# Mutating a minibinder against a DUF1844 domain-containing protein

The target was a DUF1844 domain-containing protein from Actinomycetota.

Target sequence: MSDESDDFSEPPTDDDFAELDRELQEARARVAEAPVETVITNHAVGLYELAAIHLSASPPDLEAAALAIDAFACLIEGLAGRLGEESSTLEAALANIRMAFVQVKQMTAGEAQAE

Starting binder sequence: LNLDLFTPEEVRQIARERFEEIKRRNPPGSAPVIVHKAMLDLVESIINDFLLRMFAQAPLNVFDFVIASQ

Structure prediction before any mutation:
């Protein structure tokens, strides 16, 4: 098994690996203790941001942005409001990024024809 | 999840400052300006402090995507 090191001066030890495992187990425990709706909402927001990244790229990556938006929409629509009070805000976020997508797509079409 | 990293007011202020920087660095009507305006409008409209903090710390499997993009 290969050693990992964040310290260029010293090789990792067995104690370094044990500390990493402990930290990973603590992180997993915190996720498991969080309400599942909270964790799912966090992932949904991540899909919004993935779409925003591709949409704001130079040049915009409309295909990647569209896929991220579709994944976001599938998640929200598939859950059908099961995220409680967050659902209406996430639906508004979906409409918001869809509008941004249309605007960027129109901008790129206008640039191709601008004289 | 570190939902206490920023207050709601700090998140809104960060979003405003980011949009002003984007406007300075990019032509009007460009994709970065369009997208960051949409992000600011969403952040300003969110009343739920939980979701506002969530957008500030959105995860891409590491839960630091928005902040780490600096």
């Amino acid at each position: 098994m290969s050693d990992e090191s964040d310290d260029f001066s010293e090789p990792p030890t067995d104690d370094d690996f044990a500390e990493l495992d402990r930290e990973l187990q603590e992180a997993r425990a915190r996720v498991a203790e969080a309400p599942v709706e909270t964790v799912i909402t966090n992932h949904a927001v991540g899909l919004y941001e993935l779409a925003a990244i591709h949409l704001s790229a130079s040049p915009p990556d409309l295909e990647a942005a569209a896929l991220a938006i579709d994944a976001f929409a599938c998640l929200i629509e598939g859950l059908a409001g099961r995220l409680g009070e967050e659902s209406s805000t996430l639906e508004a976020a979906l409409a918001n990024i869809r509008m941004a997508f249309v605007q960027v797509k129109q901008m790129t079409a206008g640039e191709a024809q601008a004289e | 999840l570190n939902l206490d990293l920023f207050t709601p007011e700090e998140v809104r202020q960060i979003a405003r400052e980011r949009f002003e920087e984007i406007k300075r660095r990019n032509p009007p009507g460009s994709a970065p300006v369009i997208v960051h305006k949409a992000m600011l409008d969403l952040v300003e409209s969110i009343i739920n402090d939980f979701l506002l903090r969530m957008f500030a710390q959105a995860p891409l499997n590491v839960f630091d995507f928005v902040i780490a993009s600096q």

All structures and effects on binding were a prediction model's estimates, presumably reasonable but never measured.

## 1. L1I and F63N

Introducing L1I and F63N into the starting binder sharply lowered predicted affinity. Binder L1 had only grazed target T38 and N42, and F63, in the binder's third helix, had no consistent partner. The variant could not be placed reliably, which those sparse contacts did not explain. The starting design remained the running best.

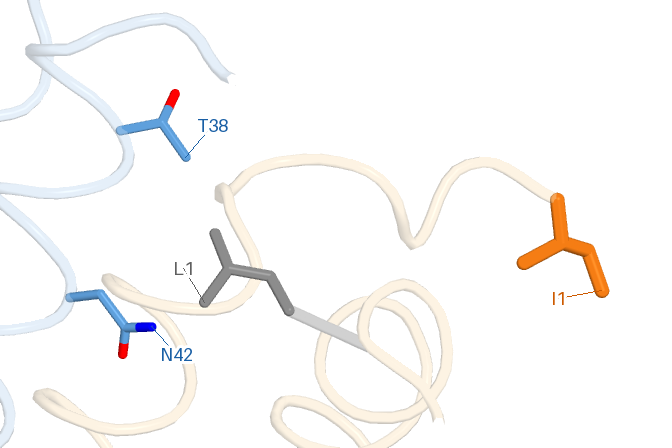
L1I near target T38 and N42, overlaid on the earlier pose, with the old side chain gray, the new one orange and target residues blue. Here and below, any dashes link polar atoms that lie close in one sampled model; only those that persist from model to model count as bonds in the text.

## 2. A38S and M39G

A38S with M39G gave a large predicted loss. In the binder's second helix, A38 had formed a backbone hydrogen bond with target N96, while M39 rested against target Y48. No dependable pose emerged. Glycine removes the side chain and tends to destabilize helices, a plausible cause, though serine may have contributed.

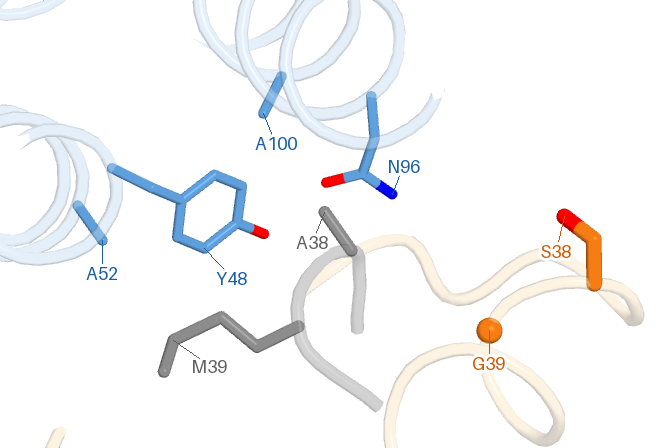
A38S and M39G overlaid on the earlier pose, with target Y48, A52 and N96.

## 3. L1I and F50Y

The L1I and F50Y variant was expected to be a much weaker binder. F50, in the binder's third helix, had leaned on target T38, which the N-terminal leucine also brushed. The new placement was uncertain. Tyrosine's hydroxyl may have fitted poorly, but L1I, shared with round 1, could also have been responsible.

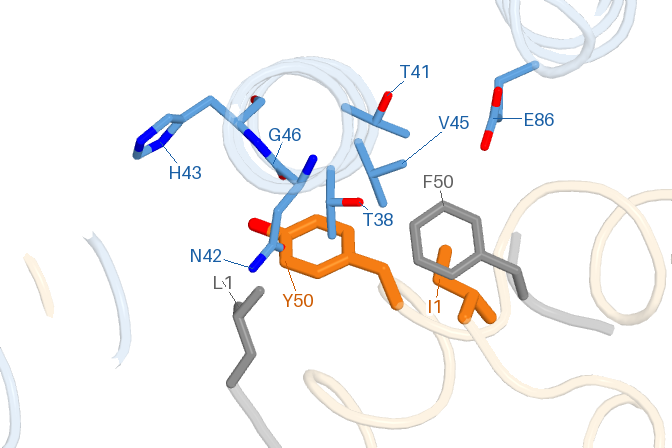
L1I and F50Y overlaid on the earlier pose, near target T38, T41 and N42.

## 4. A58L and V66L

With A58L and V66L, predicted affinity fell steeply. Binder A58 had touched target V45, whereas binder V66 had no regular contact. Both mutations enlarged third-helix side chains, so crowding was possible, but there was no trustworthy pose in which to check.

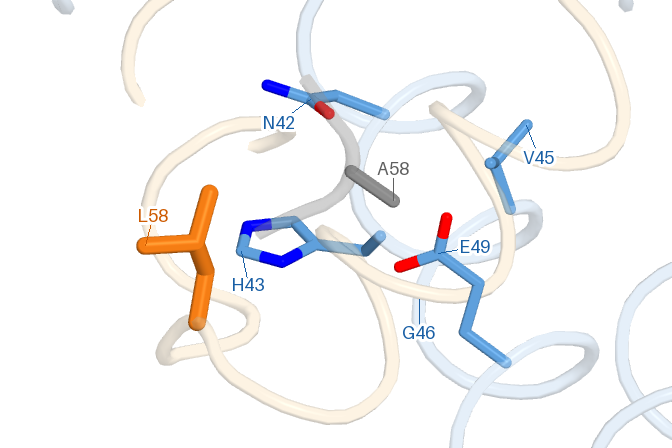
A58L overlaid on the earlier pose, near target V45, G46 and E49.

## 5. A58E and L60F

A58E and L60F together were expected to hurt binding. Binder position 58 traded its contact with target V45 for a hydrogen bond to target N42, while lying against the likewise negative target E49. Binder L60 had skimmed target G46 and L50, and its replacement met target I53. Binder D41 also gained a hydrogen bond to target N96. Repulsion between the glutamates may have outweighed these additions.

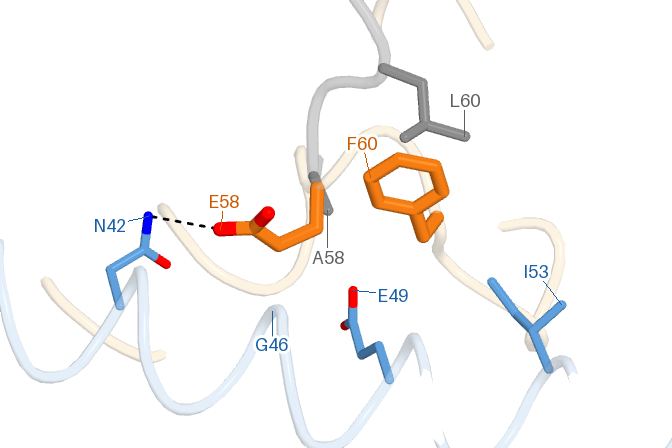
A58E and L60F with target N42, E49 and I53, the old binder overlaid on the new pose.

## 6. A38R and F65N

By the model, A38R and F65N made the design far less likely to bind. A long, charged side chain replaced the alanine beside target N96, while binder F65 had held no steady contact. The complex could not be modelled with confidence. Arginine may have been too large, although its effect was not isolated.

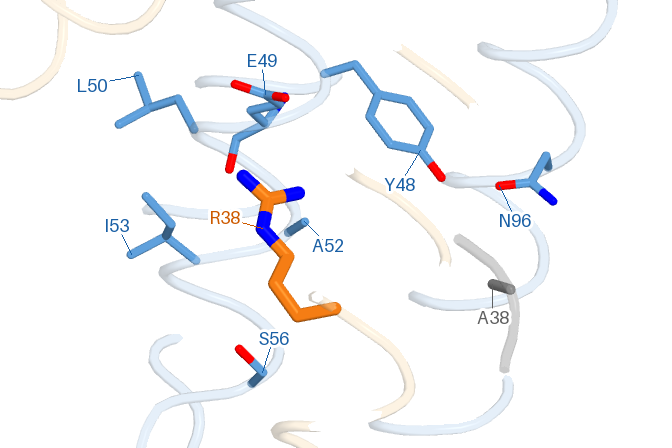
A38R overlaid on the earlier pose, among target Y48, A52 and N96.

## 7. P32R and A38Q

Pairing P32R with A38Q brought a large predicted loss. Binder R32 pressed against target S56, which proline had only brushed. Binder Q38 still touched target N96, but its backbone hydrogen bond moved to target Y48, and binder I34 lost target V104. The longer side chains perhaps disturbed the seating of the second helix.

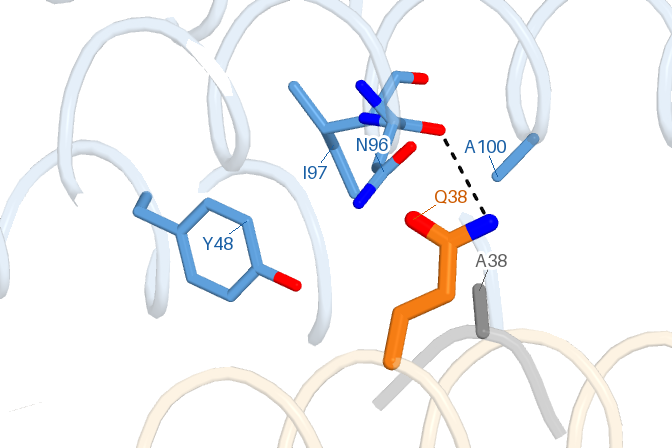
A38Q with target Y48, N96, I97 and A100.

## 8. L1H and L42Q

L1H and L42Q caused predicted affinity to drop markedly. Binder L1 had been peripheral, but L42 had nestled against target Y48 and A93. The variant had no reliable pose. A polar amide probably suited that aromatic ring and methyl group less well than leucine did.

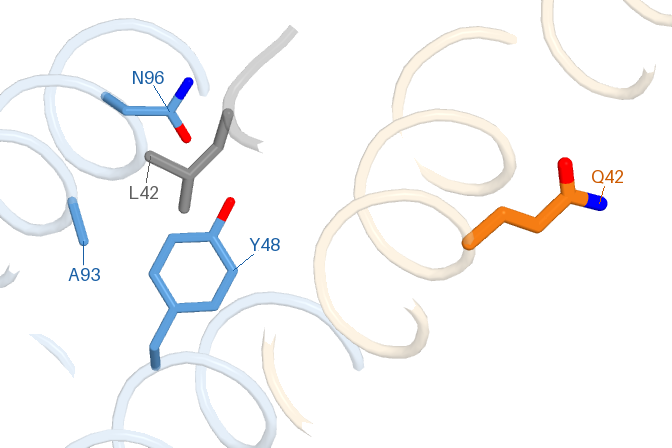
L42Q overlaid on the earlier pose, with target Y48, A93 and N96.

## 9. F50A and F63E

F50A with F63E gave a large predicted gain. Binder position 50 gave up its contact with target T38, and position 63 still had no consistent partner. Nearby, binder M54 gained target T41, and binder F55 reached target L90 and A93. Removing a bulky ring may have let the third helix settle, while glutamate may have suited an exposed site; the two effects were not separated. Both mutations were carried forward in the new running best.

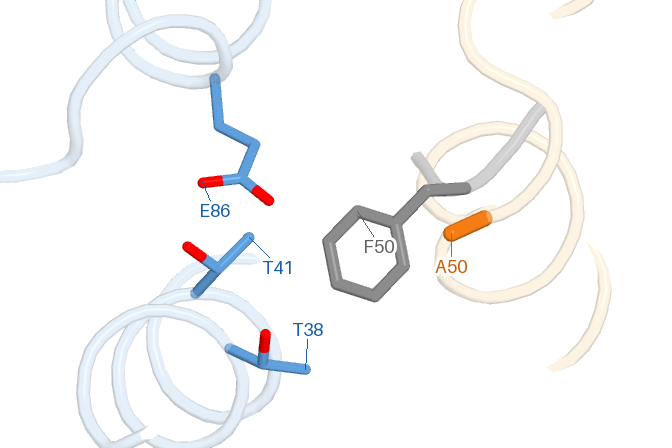
F50A with target T38, T41 and E86.

## 10. M39L and L51T

Adding M39L and L51T was expected to weaken binding greatly. Binder L39 kept methionine's contacts with target Y48 and A52, but binder position 51 left target E86 and T89 for T41. The pose shifted, separating binder L42 from target A93 and binder I46 from target T89. The shorter, more polar threonine may have failed to anchor the third helix.

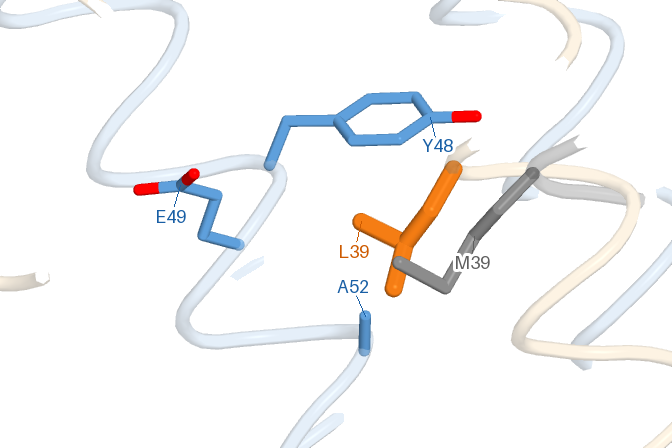
M39L with target Y48, E49 and A52.

## 11. A50R and L51T

For A50R combined with L51T, predicted affinity fell sharply. Binder R50 reached target A34 and T38, while binder T51 again moved to target T41. As in round 10, binder L42 and I46 lost target A93 and T89, respectively, and binder A38's backbone hydrogen bond switched from target N96 to Y48. The repetition pointed to L51T as the likely cause.

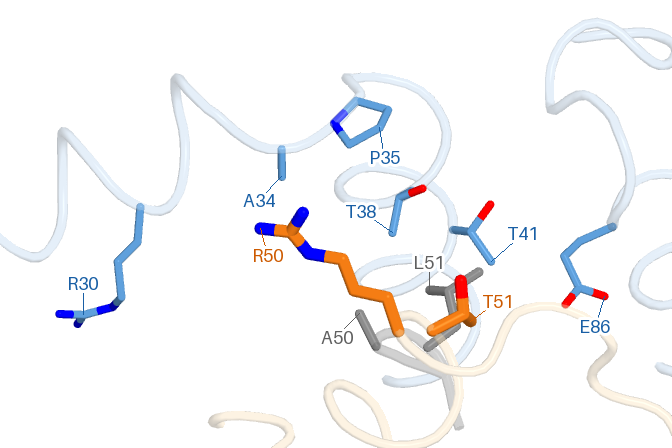
A50R and L51T with target A34, T38, T41 and E86, the old binder overlaid on the new pose.

## 12. A31S and L51Q

A31S and L51Q produced what was expected to be a far weaker binder. Binder A31 had sat against target V104, and binder L51 against target E86 and T89. No convincing pose remained. Both mutations made a nonpolar contact residue polar, and the result was consistent with a preference for leucine at position 51.

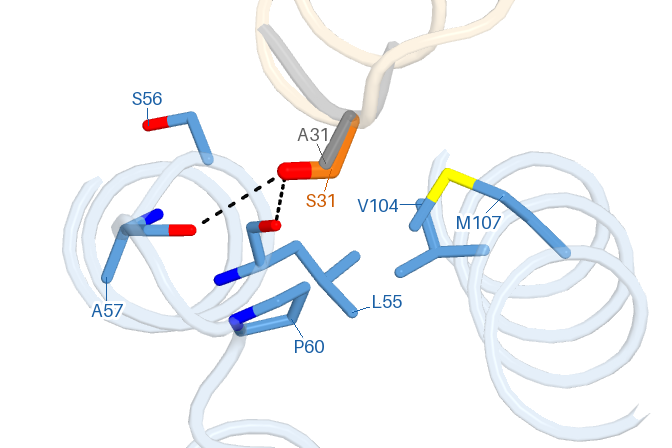
A31S with target L55, S56, V104 and M107.

## 13. I34Y and I46Q

I34Y and I46Q led to a substantial predicted loss. Binder Y34 retained target Q103 and M107 but touched A100 in place of V104. Binder Q46 only grazed target T89, where isoleucine had made firm contact, and binder F55 lost target L90. The branched, nonpolar isoleucines seemed to fit these surfaces better.

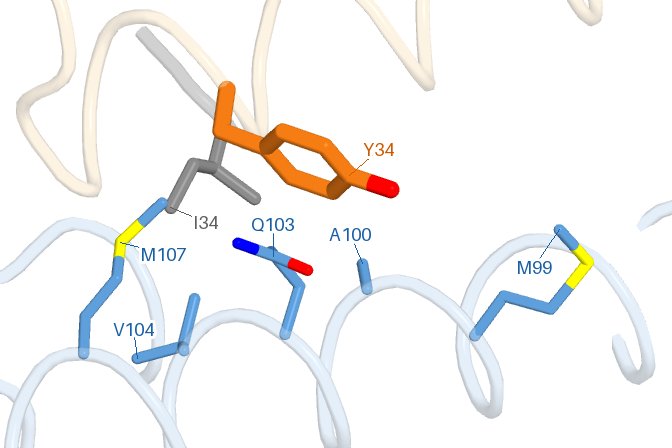
I34Y with target A100, Q103, V104 and M107.

## 14. D41W and F55H

With D41W and F55H, the model rated binding much less likely. Binder D41 had scarcely reached target N96, whereas binder F55 had occupied a hydrophobic patch of target V45, Y48, L90 and A93. The variant's placement was unresolved. Histidine probably matched that patch poorly, and tryptophan's bulk may have added strain.

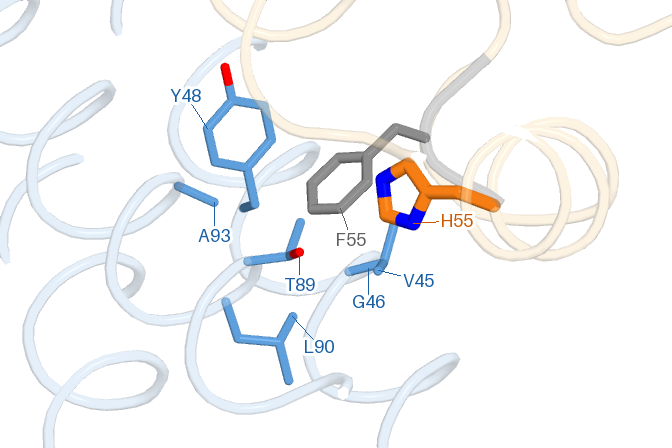
F55H overlaid on the earlier pose, among target V45, Y48, L90 and A93.

## 15. V35F and A38M

V35F and A38M were expected to hurt binding severely. Binder V35 had fitted against target A52, L55 and S56, with binder A38 a turn away beside target N96. No reliable complex was obtained, perhaps because this closely fitting helix face had little room for larger side chains, even hydrophobic ones.

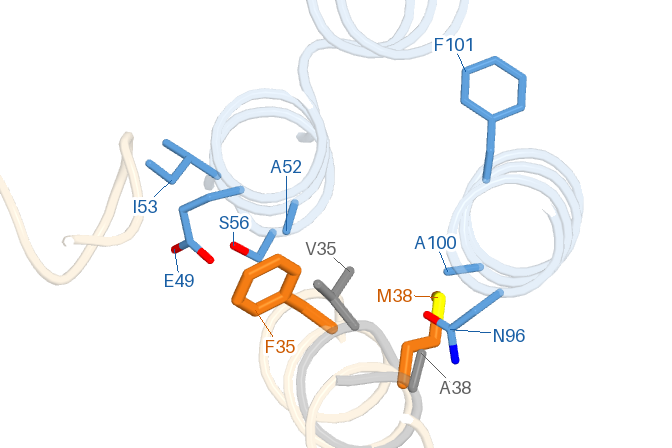
V35F and A38M overlaid on the earlier pose, near target A52, S56, N96 and A100.

## 16. A31E and I34F

After A31E and I34F, predicted affinity was far lower. Both original binder residues had touched target V104, and the isoleucine also met target Q103 and M107. The new pose was uncertain. A charge beside a nonpolar surface, a ring too large for the site, or both could have accounted for the loss.

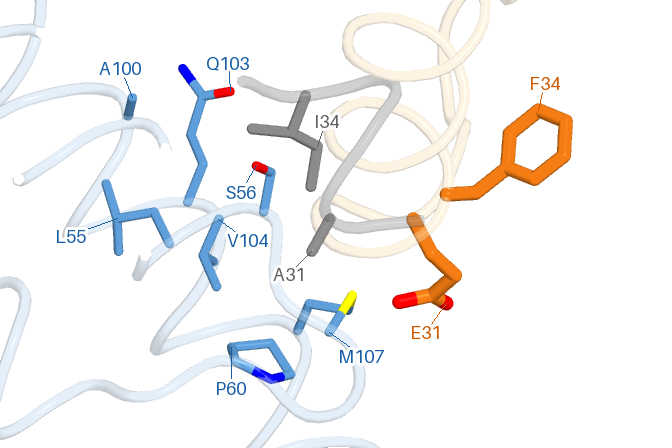
A31E and I34F overlaid on the earlier pose, near target Q103, V104 and M107.

## 17. G29S and V35Q

G29S together with V35Q yielded a large predicted loss. G29, in a binder loop, had lightly touched target M107, and binder V35 had lain against target A52, L55 and S56. The model found no dependable arrangement. As in round 15, replacing the compact valine may have spoiled the fit, though losing glycine's flexibility could also have mattered.

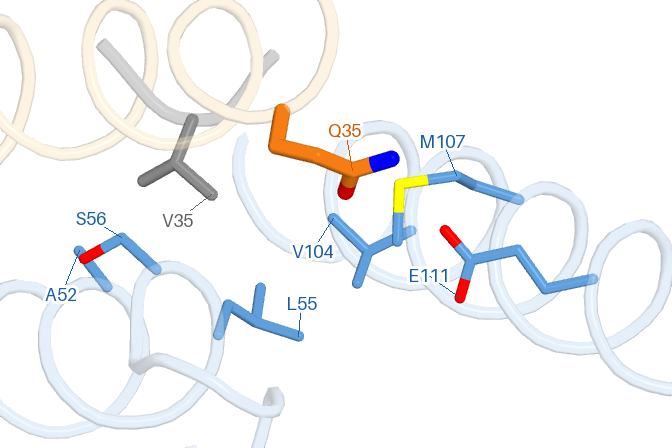
V35Q overlaid on the earlier pose, near target A52, L55 and S56.

## 18. L42I and A58D

L42I and A58D left predicted affinity essentially unchanged. Binder I42 kept target A93 and touched N96 instead of Y48. Binder D58 lost alanine's contact with target E49. Set beside round 8, this suggested that position 42 tolerated a different shape if it stayed hydrophobic. Neither mutation was kept.

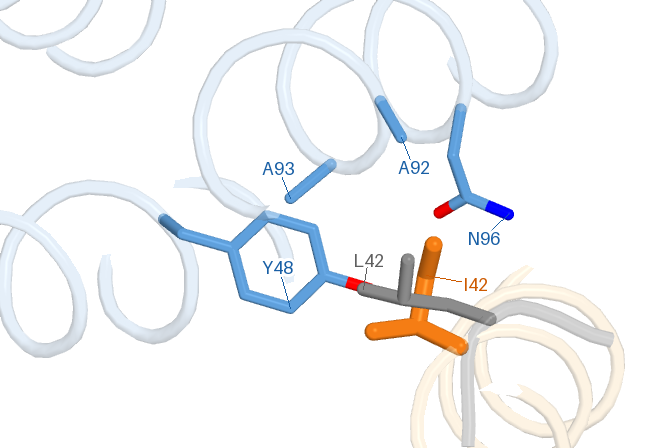
L42I with target Y48, A92, A93 and N96.

## 19. M39L and P59F

With M39L and P59F, predicted affinity rose sharply. Binder L39 kept target Y48 but lost A52, and binder F59 had no lasting contact where proline had touched target E49. Binder N61 now hydrogen-bonded to that glutamate, binder V62 left target G46 and E49, and binder L42 gained target N96.

Removing a proline may have regularized the third helix and positioned its asparagine, although neither mutation was tested alone. The result also supported L51T as the main liability in round 10. Both mutations entered the running best.

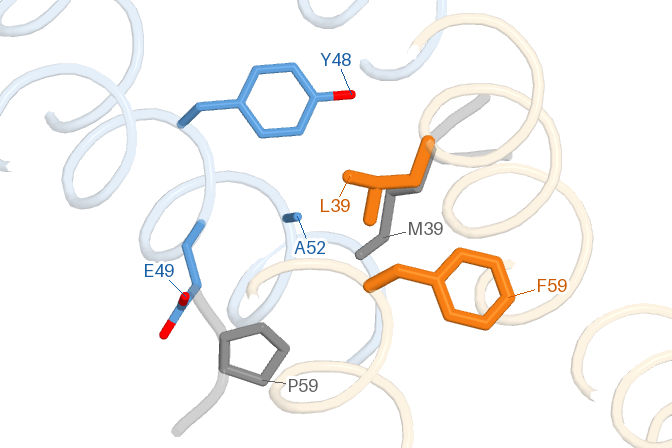
M39L and P59F with target Y48, E49 and A52.

## Final design and target preferences

The best design overall came from round 19. It carried M39L, F50A, P59F and F63E and was expected to be a much stronger binder than the starting design.

Final binder sequence: LNLDLFTPEEVRQIARERFEEIKRRNPPGSAPVIVHKALLDLVESIINDALLRMFAQAFLNVEDFVIASQ

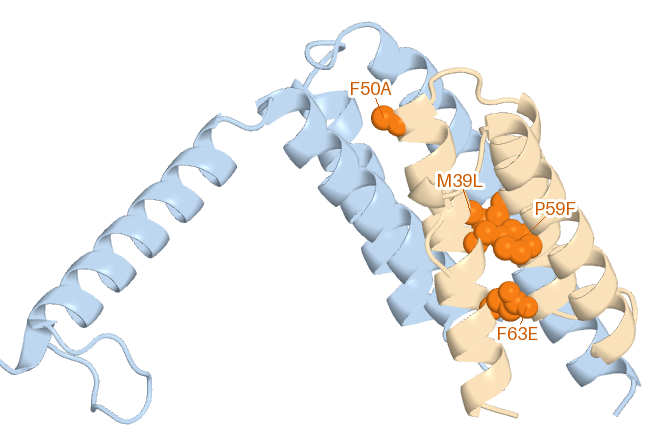
The final complex, with the target pale blue, the binder pale orange and side chains differing from the start shown as orange spheres.

The predictions favored a largely nonpolar interface built on two binder helices. On the second, A31 and I34 covered the area around target V104 and M107, and V35 fitted against target A52, L55 and S56. Binder A38 sat beside target N96, and leucines at binder positions 39 and 42 met target Y48. Binder I46, in the following loop, covered target T89.

On the binder's third helix, the favored arrangement placed L51 against target T41, E86 and T89, M54 against target T41, N42 and V45, and the aromatic F55 in the patch of target V45, Y48, L90 and A93. A neutral hydrogen-bond donor, binder N61, complemented target E49, while binder V62 and F65 extended the nonpolar contact to target A52, I53 and A57.

Because mutations came in pairs, preferences at single positions remained inferences. The predictions argued against larger or more polar residues at binder positions 31, 34, 35 and 38, polar replacements at 42, 46, 51 and 55, and an acid held against target E49. They favored keeping that nonpolar face while adjusting its surroundings, with a small residue at binder position 50 and no proline at 59.